The target is glutaredoxin from Bacilli.

Target sequence: MENNILYYSDVCPDTKSFLNELNRLEVRFKSVNITESISNLKEFLAVRDNEAVFNDKKETNQVGIPVLVTEDKEYLFDGEQLRNKFDN

Starting binder sequence: MSEAEREIRRFIRELRRYLEEEARKRGLSPEEVEELLEFLEELFEDLASSDNFDAEHFKAGFKRFVRNFLEE

Here is the predicted structure of the unmutated complex.
Amino acid sequence: MENNILYYSDVCPDTKSFLNELNRLEVRFKSVNITESISNLKEFLAVRDNEAVFNDKKETNQVGIPVLVTEDKEYLFDGEQLRNKFDN
Amino acid sequence: MSEAEREIRRFIRELRRYLEEEARKRGLSPEEVEELLEFLEELFEDLASSDNFDAEHFKAGFKRFVRNFLEE
Repeated sequence: MENNILYYSDVCPDTKSFLNELNRLEVRFKSVNITESISNLKEFLAVRDNEAVFNDKKETNQVGIPVLVTEDKEYLFDGEQLRNKFDN
Repeated sequence: MSEAEREIRRFIRELRRYLEEEARKRGLSPEEVEELLEFLEELFEDLASSDNFDAEHFKAGFKRFVRNFLEE
């Protein structure tokens, strides 16, 4: 079972590079496209509403995707953060 | 306001009208309709500040999302 979860939308331009980096680092994850269904959107919003790490995103008018939620509950928003967590 | 911004704001107005009417006809949750529309506006505000915003890609993605929602 995958313990990491990727929240993304295929309308976001950053998704492709983020996904390429995840694949390069051979990270295993479940994918949730938050604009595929209202159920997927609700799942993401429940995470976003309950995690303080998203407060800065909200203050800067950012939705907070793409984001990888690791099994140990880290929130990784860009390639540098992915590399810091998974490289080496 | 840029031409791309005016285009998307018109799209959002038209989509809201359409979605509210279709959802009412189908008895879909008004709360979920509002949640979807509020998210659409949030995502637009996020992406519109980007130099690489693609209006057609954004519209296509949200038309698909609305279609999926109405088919549920």

Every structure and binding outcome here is a prediction from a computed model of the interface, not a measurement.

With the starting design as the reference, what happens when the binder's Ile12 is swapped to Leu and Glu45 to Asp?

Prediction: The variant is expected to bind much more weakly. Position 12 has no lasting target contact either way, and position 45 still only grazes target Asn61, so local contacts do not explain the drop. Elsewhere, binder Glu32 and Phe65 lose target Ile38, and binder Phe62 loses target Thr35.

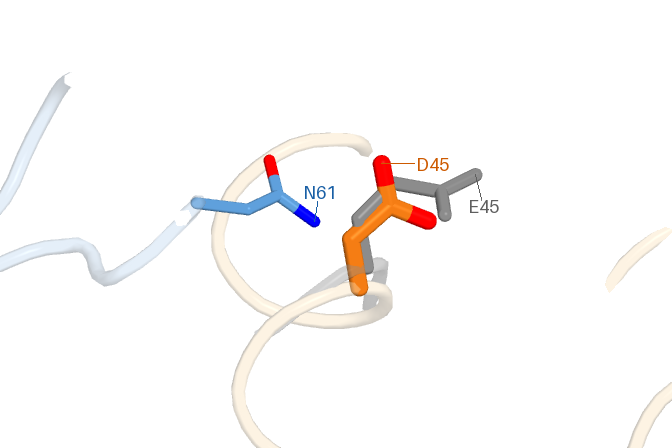
Glu45 to Asp beside target Asn61, with the old side chain gray, the new one orange and the target blue. Throughout, dashed lines are the polar contacts of just the one model drawn; a bond that most other predictions lack is treated as absent in the text.

What about Glu35 to Ser, Asp46 to Asn and Phe65 to His?

Prediction: Modelled binding is much weaker, and the binder cannot be placed reliably. In the reference, Glu35 lies against target Lys42 and Leu45, Asp46 hydrogen-bonds to the backbone of target Val63, and Phe65 covers target Thr35 through Ile38, plus Leu41. A smaller, more polar histidine may suit that partly hydrophobic patch poorly.

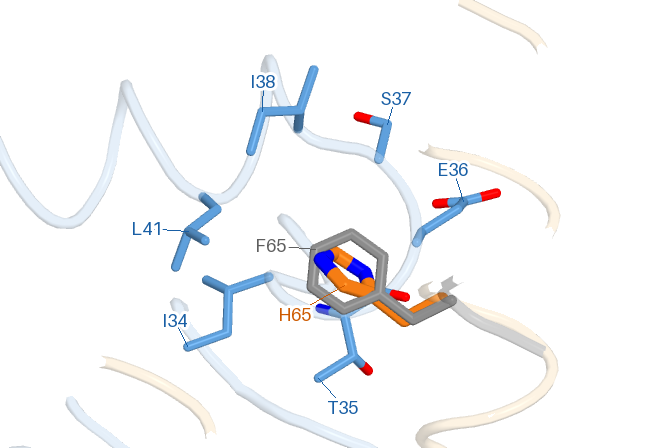
Phe65 to His, with target Ile34 through Ile38 and Leu41.

How does the binder fare with Leu36 to Val and Leu47 to Met?

Prediction: It is predicted to bind more weakly. The shorter Val36 still brushes target Ile38 but no longer Leu41. Met47 keeps target Cys12 and Pro13 but loses Val11, suggesting that branched leucine fits this loop better. Neighboring packing also shifts, with binder Phe65 leaving target Leu41.

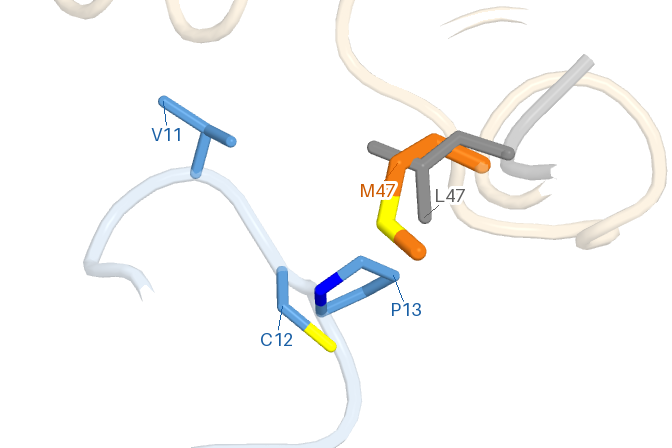
Leu47 to Met beside target Val11, Cys12 and Pro13.

What follows from Glu45 to Arg, Asp46 to Val and His57 to Asp?

Prediction: This variant is computed to bind much more weakly, with no dependable arrangement on the target. Valine cannot reproduce Asp46's side-chain hydrogen bond. Binder His57 bonds to the backbone of target Asp10, and an aspartate in its place might be repelled by that acidic residue.

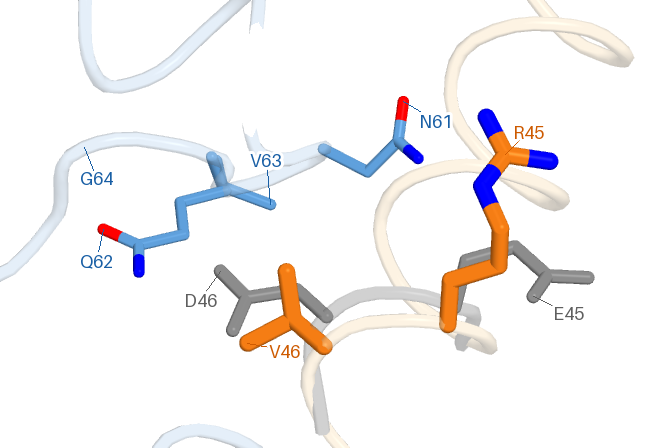
Asp46 to Val and Glu45 to Arg, with target Asn61 through Gly64.

What is the effect of Leu36 to Met, Phe39 to Leu and Arg64 to Met?

Prediction: Weaker binding is expected. Met36 settles more fully against target Ile38, and Leu39 retains target Ile34, Leu41 and Val63, though with less bulk than the ring it replaces. Met64 gives up the salt bridge to target Asp10, while binder Glu35 loses target Leu45.

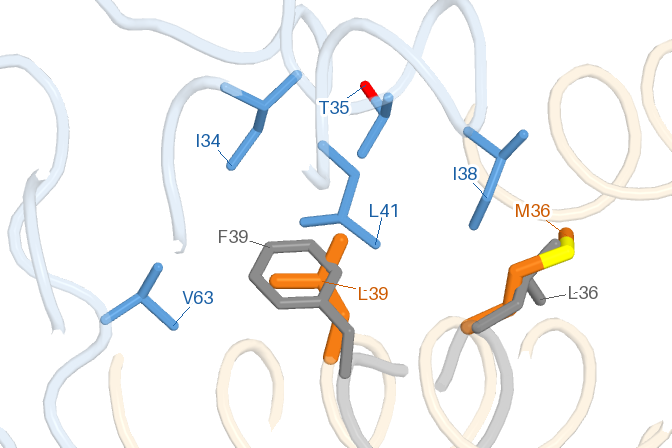
Phe39 to Leu and Leu36 to Met, with target Ile34, Ile38, Leu41 and Val63.

And Leu36 to Gly, Arg64 to Tyr and Phe65 to Val?

Prediction: The design is predicted to bind much more weakly, and its position is uncertain. Valine is probably too small to span the target surface under Phe65, tyrosine lacks the charge to pair with target Asp10, and glycine may loosen the binder's second helix.

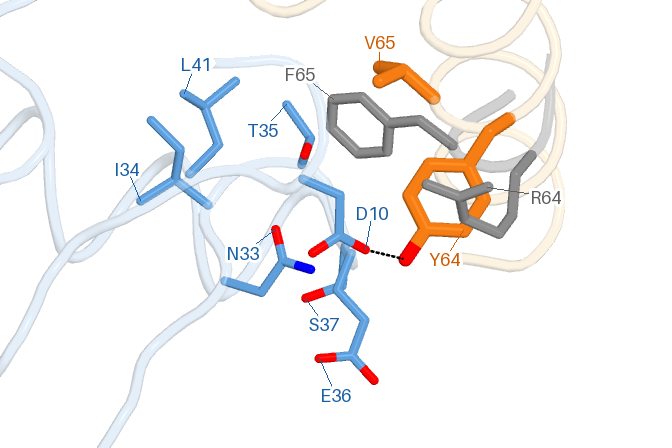
Phe65 to Val and Arg64 to Tyr, with target Asp10, Asn33 through Ser37 and Leu41.

What do Asp46 to Tyr and Asn68 to Arg do?

Prediction: They make modelled binding much weaker, leaving no trustworthy complex. Both original residues hydrogen-bond to the target's backbone, Asp46 at Val63 and Asn68 at Glu36. Such bonds need precise spacing, which much larger side chains may upset.

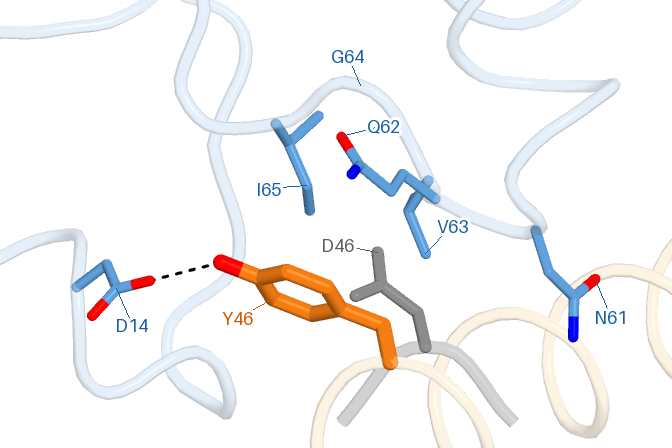
Asp46 to Tyr, with target Asp14 and Asn61 through Ile65.

How about Phe39 to Leu, Leu43 to Arg and Phe58 to Asp?

Prediction: This combination is expected to bind much more weakly and finds no clear placement. In the reference, Leu43 rests against target Val11 and Val63, and binder Phe58 skims the same Val11. Putting charges in these greasy surroundings is probably costly.

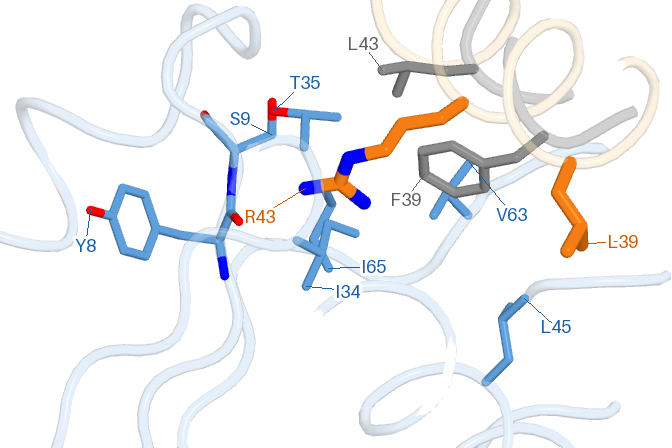
Phe39 to Leu and Leu43 to Arg, overlaid on the reference pose near target Ile34, Thr35, Leu45 and Val63.

What comes of Glu32 to Phe, Asp46 to Glu and Gly61 to Ala?

Prediction: Computed binding is much weaker, with a geometry too uncertain to read. Phenylalanine cannot keep Glu32's salt bridge to target Lys42. Glu46 preserves the charge but lengthens its reach, and Ala61 adds a methyl near target Val11. The three effects cannot be separated.

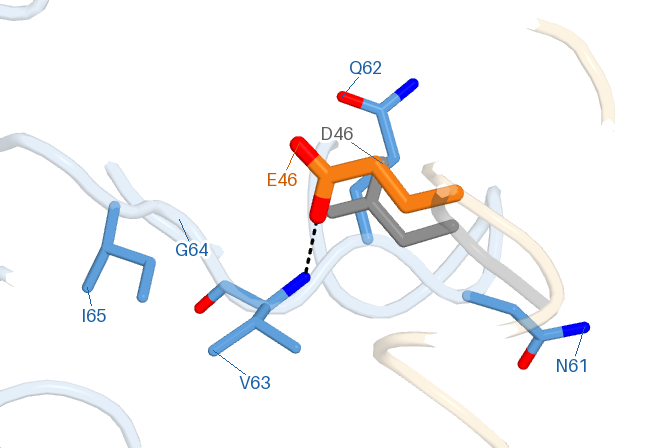
Asp46 to Glu beside target Asn61 through Ile65.

What if the swaps are Phe39 to Tyr, Arg64 to Met and Phe69 to Tyr?

Prediction: The variant is predicted to bind much more weakly, without a settled position. Binder Phe39 faces target Ile34, Leu41 and Val63, while binder Phe69 faces target Ile38. These side chains offer a new hydroxyl no hydrogen-bond partner, which may explain part of the loss. Arg64's charge disappears too.

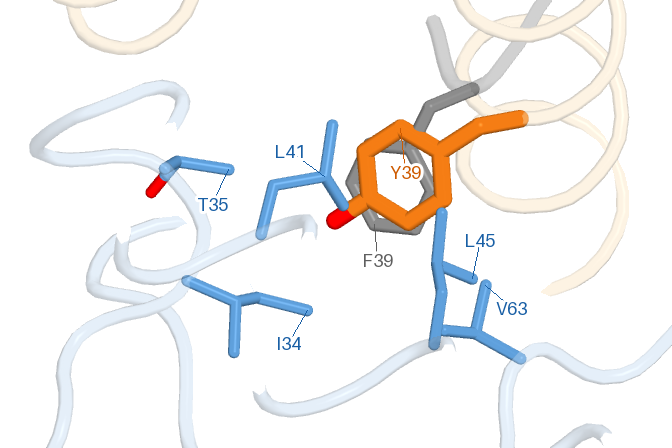
Phe39 to Tyr, with target Ile34, Thr35, Leu41, Leu45 and Val63.

How do Leu47 to Met and Arg64 to Met behave as a pair?

Prediction: Together they are expected to make binding much weaker. Met47 again misses target Val11, and Met64 forfeits the bridge to target Asp10. Binder Phe58 picks up that Val11, apparently without compensating, and binder Glu32 slips off target Ile38.

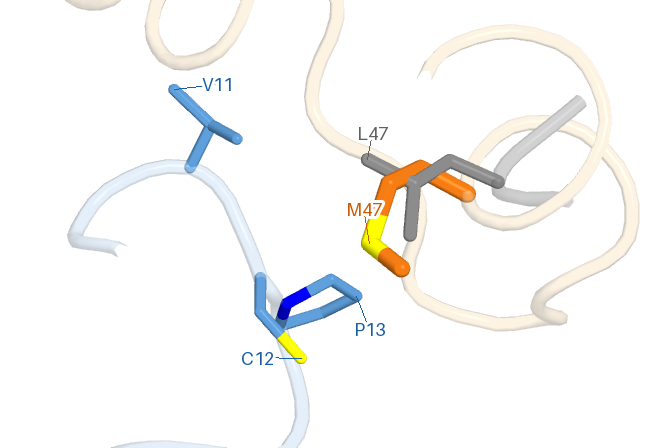
Leu47 to Met, with target Val11 through Pro13.

What happens with Glu42 to Leu and Gly61 to Thr?

Prediction: This variant is predicted to bind more tightly and becomes the reference, carrying both swaps forward. Leu42 trades a salt bridge with target Arg48 for packing against target Asn61 and Val63. Where glycine only grazes target Val11, Thr61 sits against both Val11 and Thr35. Binder His57 and Arg64 lose their hydrogen bond and salt bridge to target Asp10, so added packing seems to outweigh these polar links, though neither swap can be credited alone.

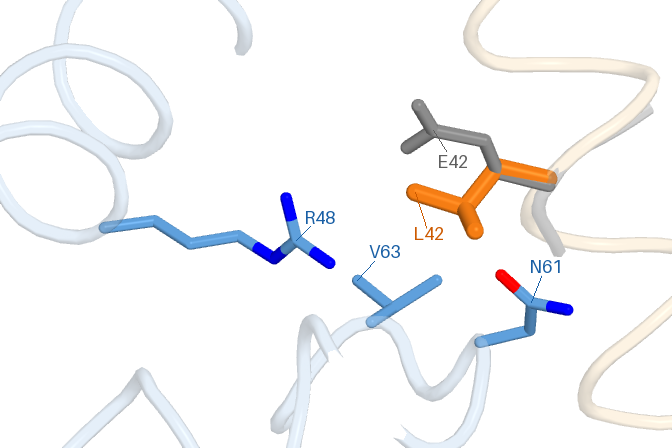
Glu42 to Leu, with target Arg48, Asn61 and Val63.

What about Ser49 to Asp, Ser50 to Asp and His57 to Leu?

Prediction: The design is computed to bind more tightly, and all three swaps pass into the reference. Asp50 leans on target Pro13, which serine hardly reaches. Leu57 drops histidine's contact with target Asp10 but keeps Val11, a natural partner for a hydrophobic side chain. Position 49 has no lasting target contact before or after, and the gain cannot be assigned to one swap.

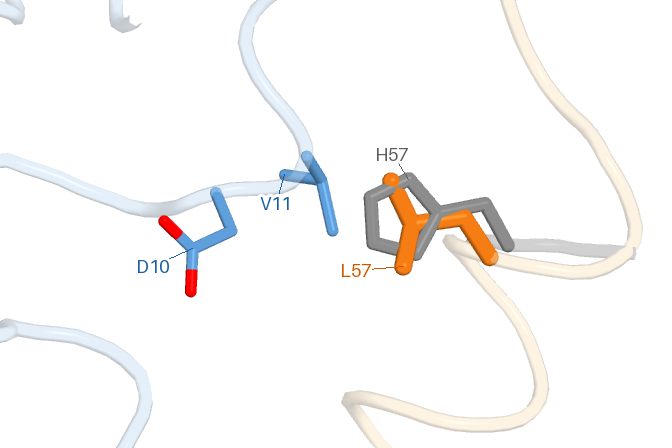
His57 to Leu beside target Asp10 and Val11.

What is the effect of Leu43 to Asn and Asp46 to Ile?

Prediction: Much weaker binding is expected, and no reliable complex emerges. The swaps appear to reverse the chemistry this site prefers, putting a polar amide by target Val11 and Val63, and a hydrocarbon where aspartate bonds to the target's backbone.

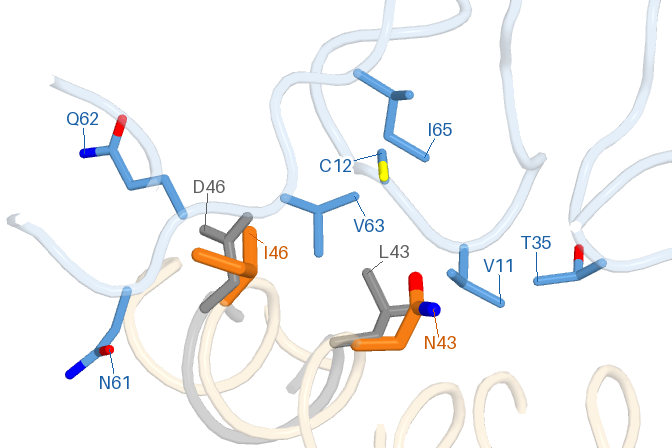
Asp46 to Ile and Leu43 to Asn, overlaid on the reference pose near target Val11, Gln62 and Val63.

How does the binder respond to Glu7 to Thr, Glu32 to Asp and Asn52 to Gly?

Prediction: It is predicted to bind about as tightly as before, so the reference stays. The shorter Asp32 no longer packs against target Lys42 but keeps the salt bridge and its contact with target Ile38. Gly52 retains only a trace of asparagine's contact with target Pro13, and position 7 remains outside the interface.

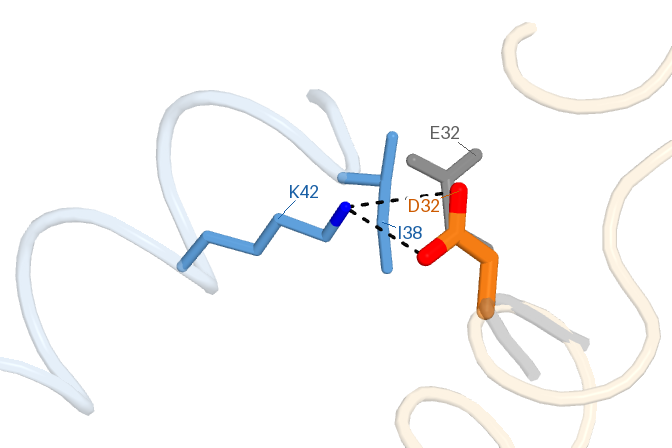
Glu32 to Asp, with target Ile38 and Lys42.

What follows from Leu36 to Phe, Leu43 to Ile and Asp50 to Asn?

Prediction: Modelled binding is much weaker, although the swapped positions keep their partners. Phe36 skims target Ile38 and Leu41, Ile43 meets target Val11 and Val63, and Asn50 meets target Pro13. Binder Thr61 does lose target Thr35, perhaps through altered packing, but the contacts do not explain so large a fall.

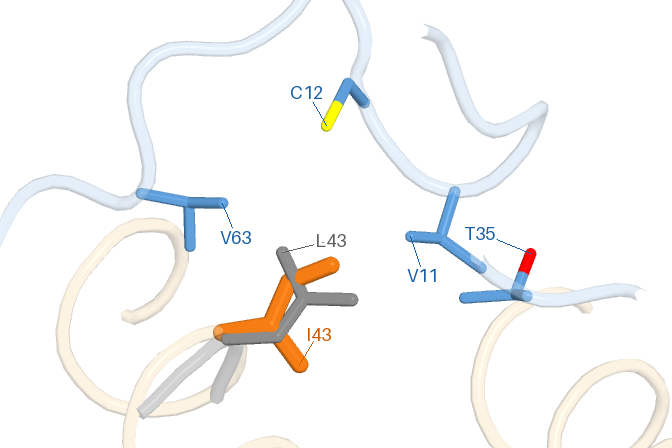
Leu43 to Ile, with target Val11, Cys12, Thr35 and Val63.

What do Asp46 to Glu and Asp50 to Ser do?

Prediction: The variant is expected to bind more weakly. Glu46 preserves both the contact with target Gln62 and the backbone bond to target Val63. The restored Ser50 scarcely reaches target Pro13, and binder Leu47 loses target Cys12, so a looser fit on that loop may contribute.

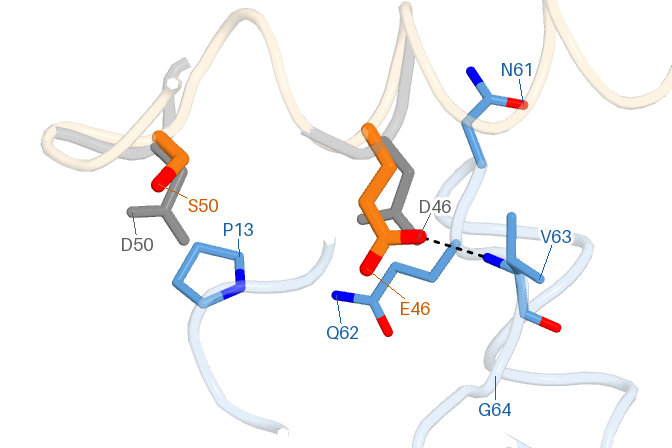
Asp46 to Glu and Asp50 to Ser, with target Pro13 and Asn61 through Gly64.

How about Glu32 to Tyr, Phe65 to Leu and Glu72 to Gln?

Prediction: Computed binding is weaker. Tyr32 loses target Ile38 and Lys42, salt bridge included, and Leu65 keeps target Thr35, Ser37 and Ile38 but misses Glu36 and Leu41. Gln72 moves against target Ile38, and binder Asn68 shifts its backbone bond from target Glu36 to Ile38, apparently too little to offset those losses.

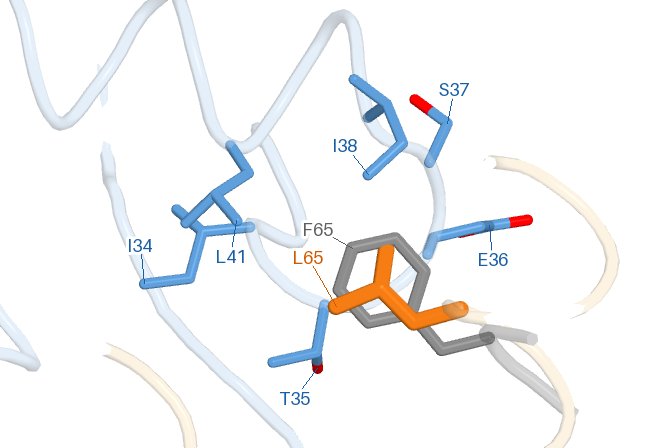
Phe65 to Leu, with target Ile34 through Ile38 and Leu41.

What comes of Asp46 to Thr, Asp50 to Val and Phe62 to Gln?

Prediction: This design is predicted to bind much more weakly, with its placement in doubt. Threonine may not reach the backbone of target Val63, valine may reshape the binder loop by target Pro13, and glutamine removes the ring that rests on target Thr35.

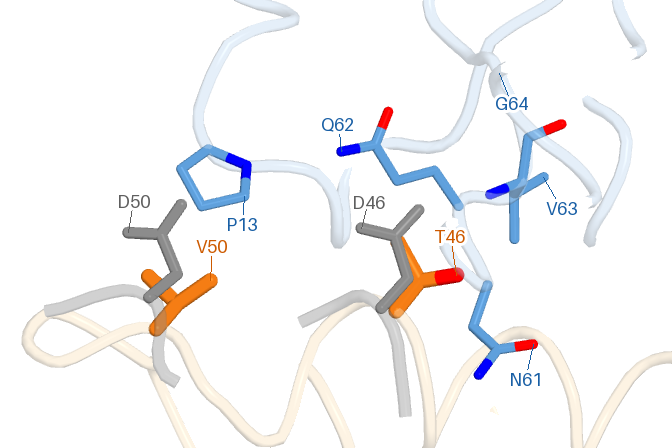
Asp46 to Thr and Asp50 to Val, overlaid on the reference pose near target Pro13 and Asn61 through Gly64.

Which design is best overall?

Prediction: The one combining Glu42 to Leu, Ser49 to Asp, Ser50 to Asp, His57 to Leu and Gly61 to Thr. It is predicted to bind much more tightly than the start, with a confidently modelled interface.

Final binder sequence: MSEAEREIRRFIRELRRYLEEEARKRGLSPEEVEELLEFLELLFEDLADDDNFDAELFKATFKRFVRNFLEE

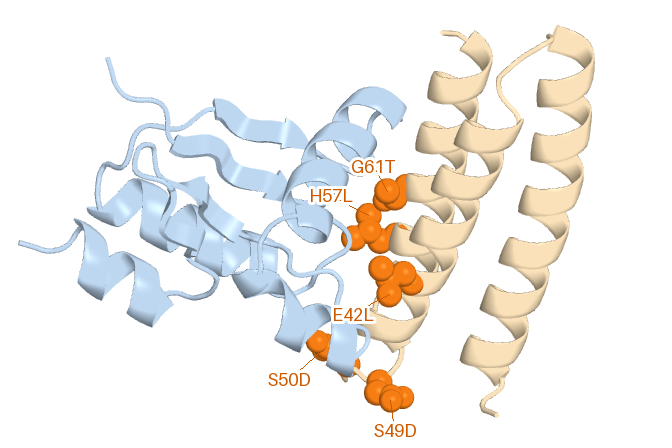
The whole final complex, with the target pale blue, the binder pale orange and side chains that differ from the start as orange spheres.

What does this target want from a binder?

The predictions favor a closely fitted hydrophobic face on the binder's second and third helices. Phe39, Leu42 and Leu43 gather around target Val63, while binder Leu43, Leu47, Leu57 and Thr61 surround target Val11. Binder Phe62, Phe65 and Phe69 cover the target's Thr35 to Ile38 stretch. Around this core, the models favor short polar side chains: Asp46 and Asn68 for backbone hydrogen bonds, Asp50 against target Pro13, and either acid at position 32 for target Lys42. Salt bridges to target Asp10 and Arg48 appear dispensable when packing improves.

The predictions disfavor variants that shrink Phe39 or Phe65, add charges or hydroxyls to the core's leucine and phenylalanine positions, reshape Leu43 or Leu47, or replace Asp46. Because every variant combines swaps, these preferences are inferences rather than isolated effects.